The target was a DUF736 domain-containing protein.

Target sequence: MSTIGTFIRAGDIYTGTLLTLTLNVTVNIVPTDRNSDQGPDYRIYWGSVDCGAAWKRTNEAGRECLSVKIDDPAFPHPIYASLYPDDEPGLFNLVWKRPKG

Starting nanobody, numbered sequentially rather than by an antibody scheme: QVQLQESGGGLVQPGGSLRLSCAASGFTEPLLMMGWVRQAPGEGREWVSAIFESDGRAIYADSVKGRFTIARDNVKNTLYLLMDSLKSDDTAVYYCARTTVDYARGGKIYKYWGQGTQVTVSS

The predicted pose of the binder on its target:
């Protein structure tokens, strides 16, 4: 598992940096229309460019986290990752694991 | 030795203004984000504002939008928080914070905090 980003939460928006060998970009994870039960809970933007989505989840420890999907034409596959709270209040870590098979 | 050193706090009347400064020294790792966190008596820490290095974007907590401005001076390696229209609810210790990345150690992310500067808004 690798940490590929660090985020802060301000209001209802998570803002942070995707950091990999080839990426160093800032994205916003922004809530969607709260009246819809269909589709994701958040959209993800690089500037004005919609590049992904996120869904609220509860992890095995009962803590809230986000399932995150980010995609770009330069990626061979979408990035699927989880956004977890850090020990420091208000910080979050984006954690990625290489899919099997 | 890396250091973050805040200054500019003090006692001010409601509606007043302050400018906080944070001098950074000794950092060799590339910056990812820098910002301000506050902690009121008996409360948890709250992010107030931040600047992200990759695009220079500033963000603000809803409670301070329109009243506070974050700014940086890259020549002096100093981060500022300009606080206007101060309210009693803004009374807190204000900490400078920074995250960096160490590419020589596989992209490890480090978090740094200053010692804090007290801001008291009281009539």
């Amino acid at each position: 598992m690798s940490t590929i980003g660090t985020f802060i939460r301000a209001g209802d928006i998570y803002t942070g940096t995707l950091l990999t060998l080839t990426l160093n970009v800032t994205v916003n994870i922004v809530p969607t229309d709260r009246n819809s039960d269909q589709g994701p809970d958040y959209r993800i933007y690089w500037g004005s460019v919609d590049c992904g989505a996120a869904w609220k989840r509860t992890n095995e420890a009962g803590r809230e986290c986000l399932s995150v999907k980010i995609d770009d034409p330069a990626f061979p596959h979408p990035i699927y990752a989880s956004l977890y709270p850090d020990d420091e209040p208000g910080l979050f870590n984006l954690v990625w694991k290489r899919p099997k098979g | 030795q890396v250091q973050l050193q805040e200054s500019g706090g003090g006692l001010v009347q409601p509606g007043g203004s302050l400018r906080l400064s944070c001098a950074a020294s000794g950092f060799t790792e590339p910056l990812l984000m820098m910002g301000w966190v506050r902690q009121a008596p008996g409360e948890g820490r709250e992010w107030v504002s931040a600047i992200f290095e990759s695009d220079g974007r500033a963000i603000y907590a809803d409670s301070v939008k329109g009243r506070f401005t974050i700014a940086r001076d890259n020549v002096k390696n100093t981060l500022y928080l300009l606080m206007d229209s101060l309210k009693s609810d803004d009374t807190a210790v204000y900490y400078c914070a920074r995250t960096t990345v160490d590419y020589a150690r596989g992209g490890k992310i480090y978090k740094y905090w200053g010692q804090g500067t007290q801001v008291t808004v009281s009539s």

Every structure and binding outcome here was predicted by computation, and none was measured.

The first mutant put lysine in place of Leu32, a binder CDR1 residue that rested against the target's Leu19. The predicted effect was much weaker binding, and the starting design was kept. No reliable pose emerged, possibly because a charged side chain was hard to accommodate beside that nonpolar leucine.

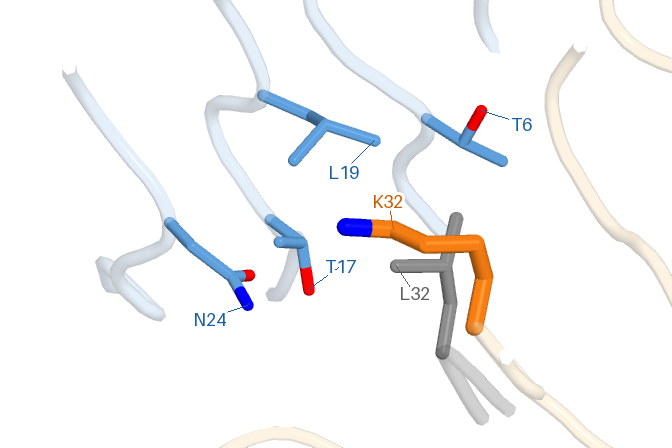
Lysine in place of Leu32 near target Thr6, Thr17, Leu19 and Asn24, with the old side chain gray, the new one orange and target residues blue. The close-ups each come from a single predicted structure, whose polar contacts are dashed; the text counts only contacts that most of the models share.

Isoleucine went in place of Thr99 in CDR3, which had no consistent contact with the target. This mutant was predicted to bind better and became the best design so far. Ile99 reached the target's Leu91, and binder Met33 met target Ile8, although binder Trp47, Phe52 and Ile109 gave up some packing. A fully nonpolar side chain probably suited Leu91 better than threonine had.

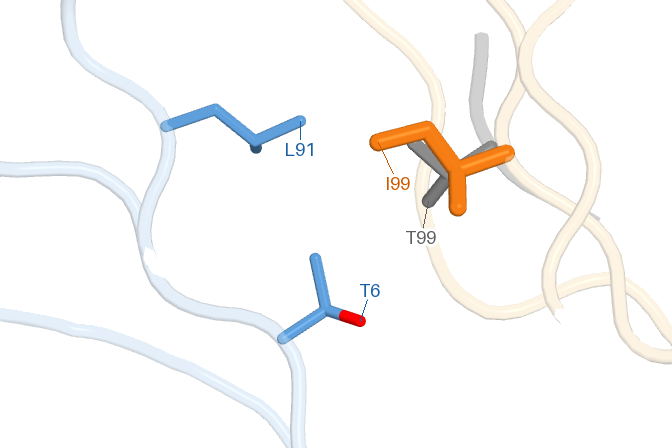
Isoleucine in place of Thr99, with target Thr6 and Leu91.

Glutamate was tried in place of Lys111 in CDR3, which formed a salt bridge with the target's Asp86 and lay against its Leu91. With this swap, the target was expected to find the nanobody a far looser partner, so lysine stayed. The complex could not be modelled with confidence. Reversing the charge presumably replaced attraction with repulsion from the acidic loop carrying Asp86 and Glu88.

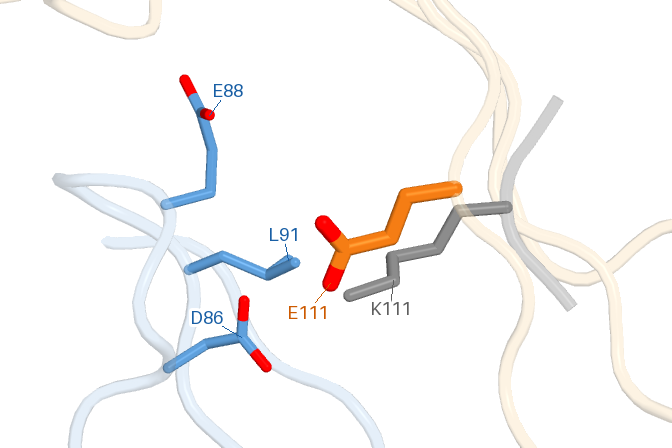
Glutamate in place of Lys111, with target Asp86, Glu88 and Leu91.

In CDR2, aspartate went in place of Ser54, which touched the target's Asn24 and Val25 and hydrogen-bonded to the side chain and backbone of its Thr26. The computed effect was weaker binding, and the swap was dropped. Asp54 kept the hydrogen bonds but lost the packing, suggesting that a larger, charged group fitted poorly against this strand.

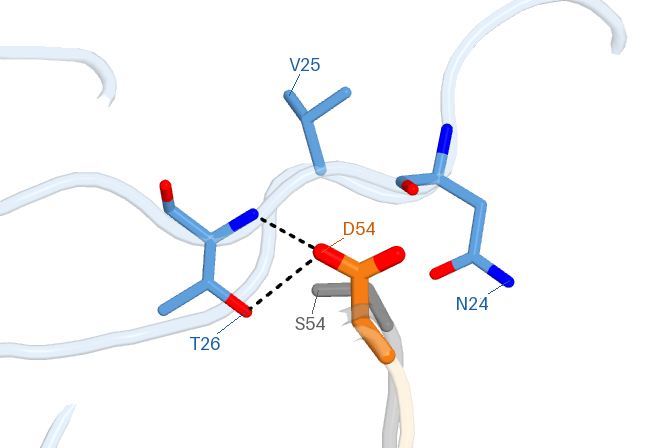
Aspartate in place of Ser54, with target Asn24, Val25 and Thr26.

The next mutant had glutamate in place of Ile109, a CDR3 residue that only grazed the target's Thr3, Thr6 and Leu19. It was predicted to bind far worse and was set aside. There was no dependable pose to inspect, but even a lightly engaged position may have been too sheltered from water to hold a carboxylate.

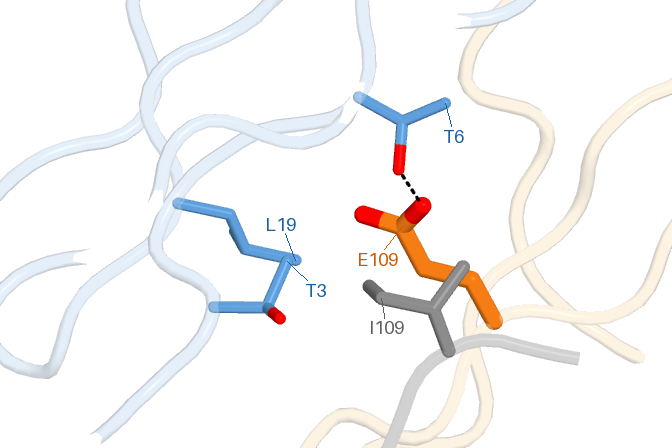
Glutamate in place of Ile109, with target Thr3, Thr6 and Leu19.

Alanine in place of Ser54 was paired with valine in place of Ile109. The serine had held the target's strand from Asn24 to Thr26, while the isoleucine skimmed its Thr3, Thr6 and Leu19. The target was expected to find this an essentially unchanged partner, and neither swap was kept. Ala54 still touched Asn24 and Val25, and Val109 brushed Thr3 and Thr6. The serine's hydrogen bonds disappeared, but binder Asp55 bonded to target Thr26, perhaps compensating.

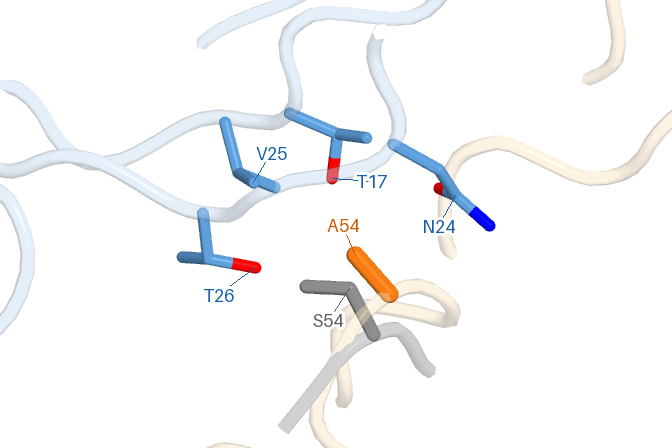
Alanine in place of Ser54, with target Thr17, Asn24, Val25 and Thr26.

Tyrosine went in place of Ile59, a CDR2 residue seated on the target's Ile8 and Thr15. The predicted effect was weaker binding, so isoleucine remained. Tyr59 touched Ile8 and Ala10 but left Thr15. Elsewhere, binder Phe52 regained target Ile8, and binder Arg57 lost its hydrogen bond to target Asn28. The long aromatic side chain may have been too large to settle against Thr15.

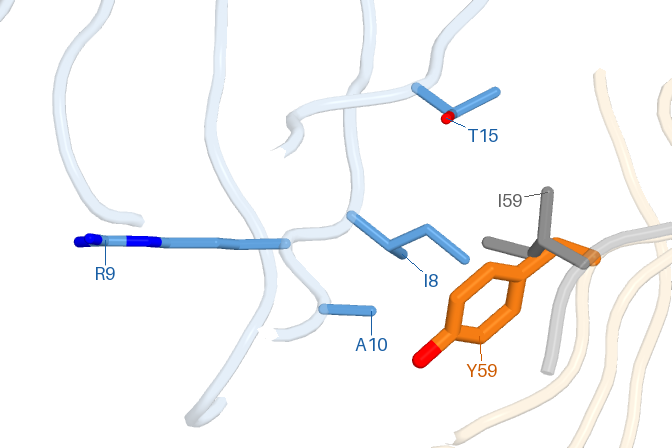
Tyrosine in place of Ile59, with target Ile8, Arg9, Ala10 and Thr15.

Histidine was then tried in place of the same Ile59, over target Ile8 and Thr15. This mutant was predicted to bind about as well as the best design so far and was not adopted. His59 kept only Thr15, while binder Trp47 and Phe52 picked up target Leu91 and Ile8, respectively. The Arg57 bond to Asn28 vanished here too, so its loss alone probably did not explain the tyrosine result.

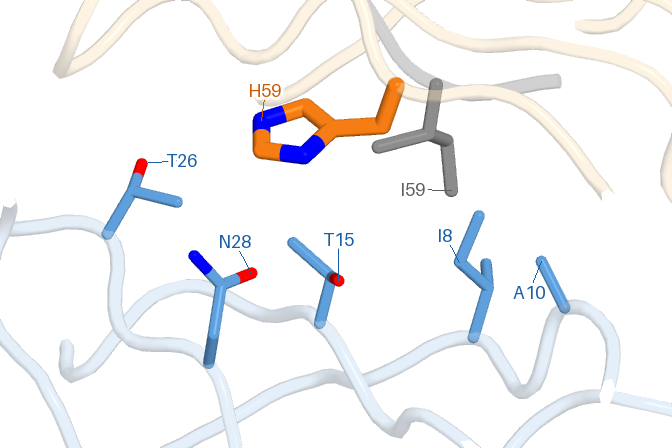
Histidine in place of Ile59, with target Ile8, Ala10, Thr15, Thr26 and Asn28.

Back in CDR3, leucine went in place of Ile99, which leaned on the target's Leu91. The target was expected to hold this partner about as tightly, and isoleucine was retained. Leu99 preserved the contact, suggesting that either aliphatic shape served. Binder Leu32 also reached target Thr17, and binder Trp47 touched target Leu91 and bonded to the Gly90 backbone, without evident benefit.

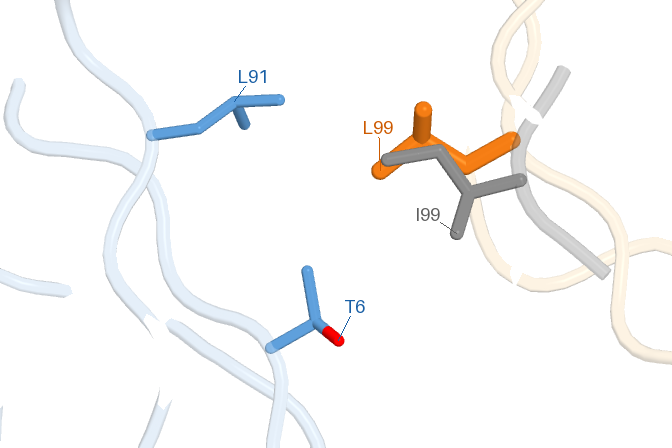
Leucine in place of Ile99, with target Thr6 and Leu91.

Another mutant carried leucine in place of Gly107, a CDR3 residue with no lasting target contact. The computed effect was stronger binding, making this the best design so far. Leu107 lay against the target's loop residues Thr20 and Leu21, while binder Trp47 and Phe52 recovered target Leu91 and Ile8, respectively. Adding a side chain probably extended the interface to surface that glycine could not reach.

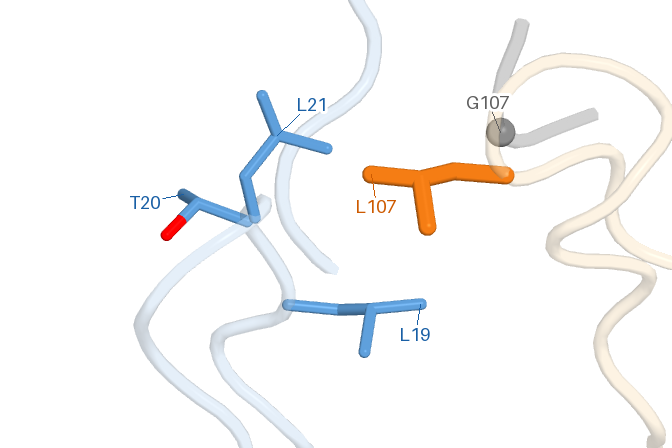
Leucine in place of Gly107, with target Leu19, Thr20 and Leu21.

Valine in place of Phe52 came with serine in place of Ile59, both in CDR2. The phenylalanine had covered the target's Ile8, Thr15, Gly16 and Thr26, sharing Ile8 and Thr15 with the isoleucine. The mutant was predicted to bind far worse and was discarded. Val52 touched only Thr26, and Ser59 hydrogen-bonded to Thr15. Binder Arg57 lost target Asn28, and binder Asp62 came close to the like-charged target Asp12. Shrinking both side chains probably stripped too much cover from Ile8, though neither swap could be blamed individually.

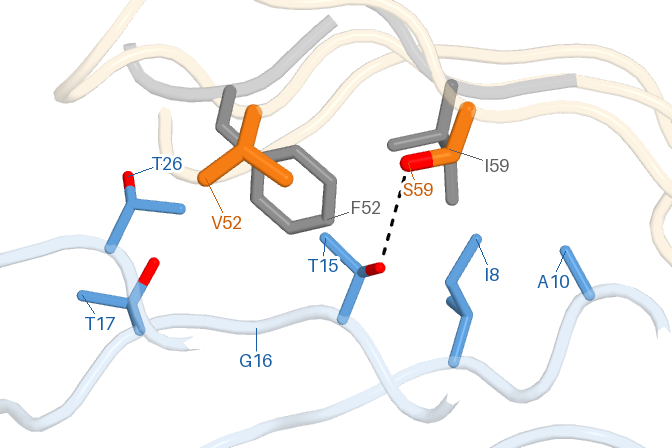
Valine in place of Phe52 and serine in place of Ile59, with target Ile8, Ala10, Thr15, Gly16, Thr17 and Thr26.

Phenylalanine in place of Leu32 was combined with methionine in place of Ala50 in CDR2. The leucine had rested on target Leu19, and the alanine had scarcely reached target Ile8. The target was expected to find this a much looser partner, and both swaps were dropped. Phe32 spread over target Thr6, Thr17 and Leu19, Met50 pressed on Ile8, and binder Tyr103 met Leu19. However, binder Phe52 and Asp55 lost their packing with Ile8 and Thr26, respectively, so the added bulk may have displaced its neighbours.

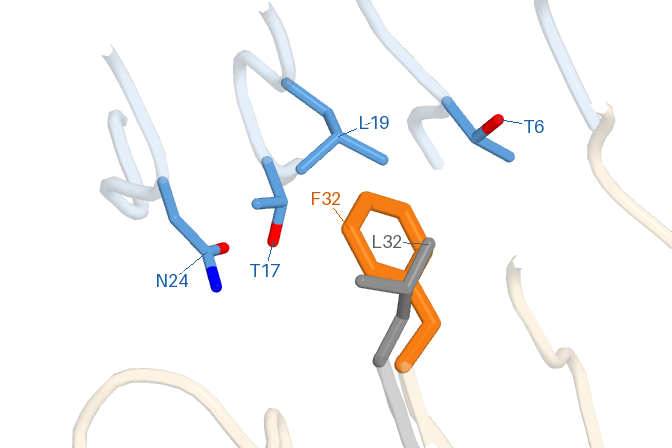
Phenylalanine in place of Leu32, with target Thr6, Thr17, Leu19 and Asn24.

Within CDR2, histidine went in place of Asp55, which touched target Thr26, and glutamate in place of Ile59, which touched target Ile8 and Thr15. The predicted effect was weaker binding, and the pair was not kept. His55 stayed on Thr26, and binder Ala61 met target Ala10. Glu59 kept Thr15 and took over the bond to target Asn28 from binder Arg57, but left Ile8. Charge beside that nonpolar residue may have been costly, although the histidine's share was unknown.

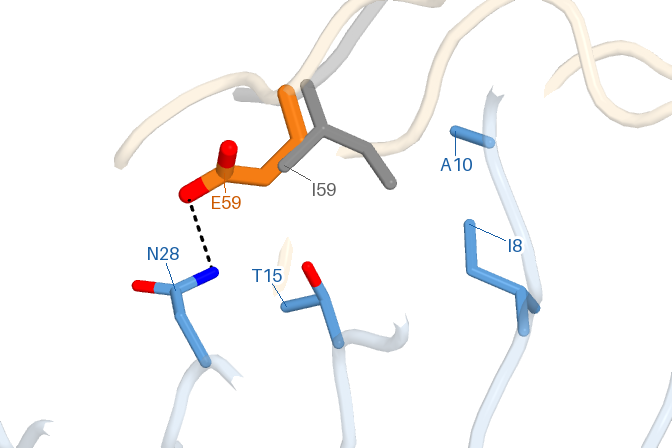
Glutamate in place of Ile59, with target Ile8, Ala10, Thr15 and Asn28.

Leucine in place of Phe52 came with threonine in place of Arg57. The ring had spanned target Ile8, Thr15, Gly16 and Thr26, and the arginine had hydrogen-bonded to target Asn28. This mutant was predicted to bind better and became the best design so far. Leu52 kept Gly16 and Thr26, Thr57 brushed Thr15 and Thr26, and binder Ser54 lost its bond to the Thr26 backbone. Binder Met33 and Arg45 gained packing with target Thr6 and Glu88, respectively, and binder Trp47 bonded to the backbone of target Pro89. The smaller pair may have let the nanobody settle more favorably, but neither swap was tested alone.

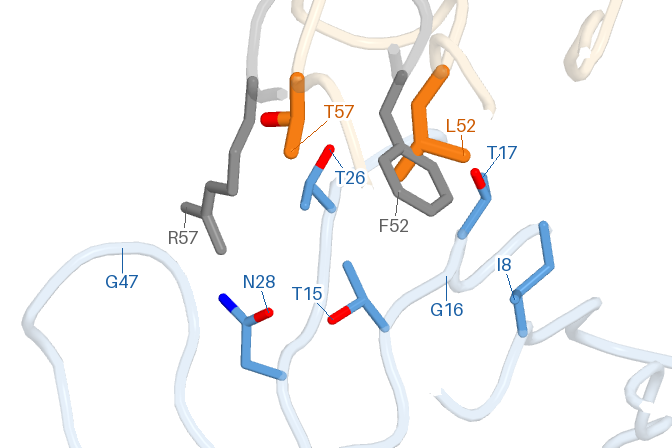
Leucine in place of Phe52 and threonine in place of Arg57, with target Ile8, Thr15, Gly16, Thr17, Thr26, Asn28 and Gly47.

Phenylalanine was next tried by itself in place of Leu32, which still lay on target Leu19. The target was expected to find this a looser partner, so leucine stayed. Phe32 again covered target Thr6, Thr17 and Leu19, and binder Ser54 gained a hydrogen bond to Thr17. These added contacts did not explain the decline.

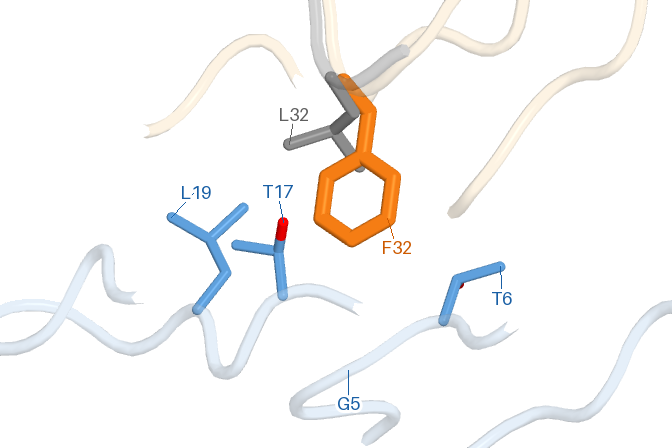
Phenylalanine in place of Leu32, with target Gly5, Thr6, Thr17 and Leu19.

Asparagine went in place of Leu107, which by then sat against target Leu19 and Thr20. Predicted binding became neither clearly stronger nor weaker, and leucine was retained. Asn107 hydrogen-bonded to the backbone of target Thr3, which binder Ile109 now also touched, while binder Leu32 and Asp55 lost their packing with target Leu19 and Thr26, respectively. A polar contact could apparently stand in for nonpolar packing here.

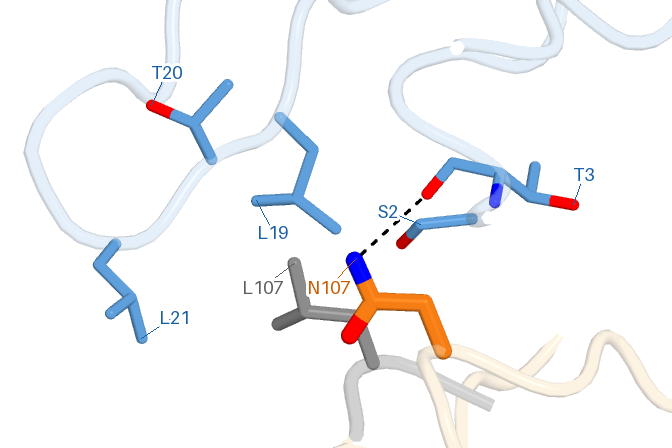
Asparagine in place of Leu107, with target Ser2, Thr3, Leu19, Thr20 and Leu21.

In CDR1, phenylalanine went in place of Met33, which contacted the target's Thr6 and Ile8. The mutant was predicted to bind worse and was set aside. Phe33 kept those contacts and added target Leu91, but binder Ile99 lost Leu91 and binder Arg45 lost its packing against target Glu88. The rigid ring may have competed for space that Ile99 already filled well.

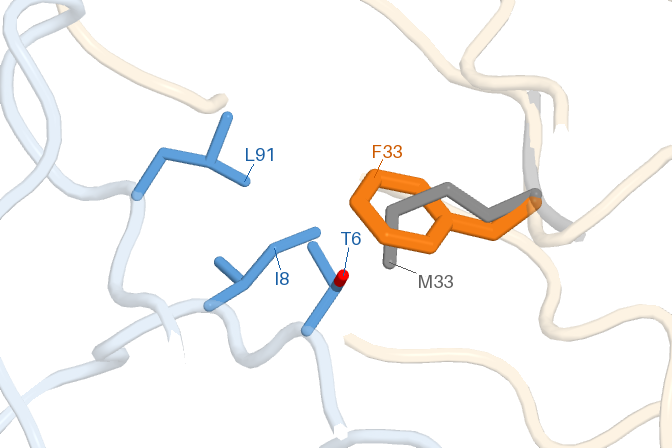
Phenylalanine in place of Met33, with target Thr6, Ile8 and Leu91.

Aspartate in place of Leu52 was paired with threonine in place of Leu107. The former leucine had touched target Gly16 and Thr26, the latter target Leu19 and Thr20. The target was expected to find this a far looser partner, and neither swap was kept. No trustworthy pose was obtained. Burying a carboxylate against the target's strands was a plausible cause, but the threonine's contribution could not be separated.

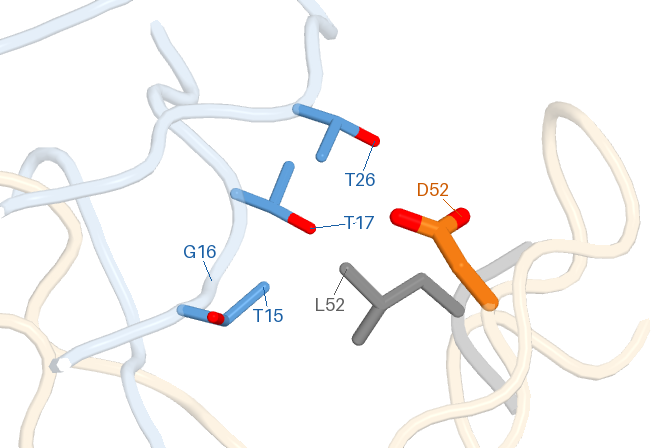
Aspartate in place of Leu52, with the mutant laid onto the earlier design's pose beside target Thr15, Gly16, Thr17 and Thr26.

The best design overall carried leucine in place of Phe52, threonine in place of Arg57, isoleucine in place of Thr99 and leucine in place of Gly107. It was predicted to bind far better than the start, with a confidently modelled interface.

Final sequence: QVQLQESGGGLVQPGGSLRLSCAASGFTEPLLMMGWVRQAPGEGREWVSAILESDGTAIYADSVKGRFTIARDNVKNTLYLLMDSLKSDDTAVYYCARITVDYARGLKIYKYWGQGTQVTVSS

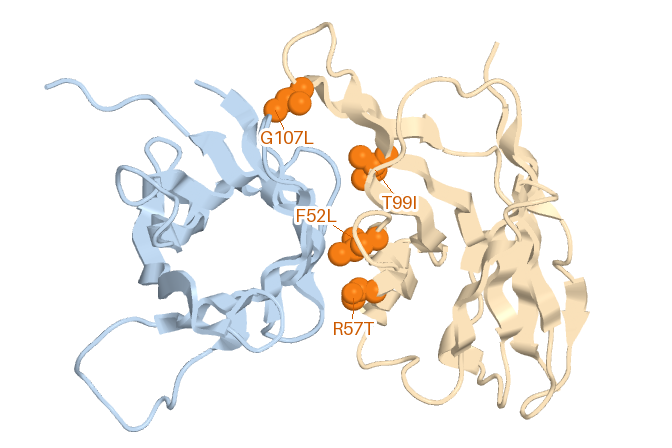
The whole final complex, with the target pale blue, the binder pale orange and side chains that differ from the start as orange spheres.

The predictions favored a binder that covered the target's Ile8, Leu19 and Leu91 largely with medium-sized nonpolar side chains. Binder Met33 and Ile59 served Ile8 alongside framework Trp47; Leu32, Val101 and Leu107 served Leu19; and isoleucine or leucine at position 99 served Leu91. Histidine at 59 and asparagine at 107 were tolerated. The target's acidic loop was matched by positive charge, with binder Lys111 pairing with Asp86 and framework Arg45 with Glu88, which Trp113 also touched. Around target Thr26, the models preferred a small, uncharged residue at binder position 54, and Leu52 together with Thr57.

The predictions disfavored lysine at binder position 32, acidic residues at 54, 109 and 111, phenylalanine at 32 or 33, and tyrosine at 59. Acidic residues at 52 or 59, or small side chains at both, also fared poorly, though only in combined swaps. Modelled binding tended to benefit when a side chain reached the target from an idle position, and to suffer when a large ring was added where packing already existed.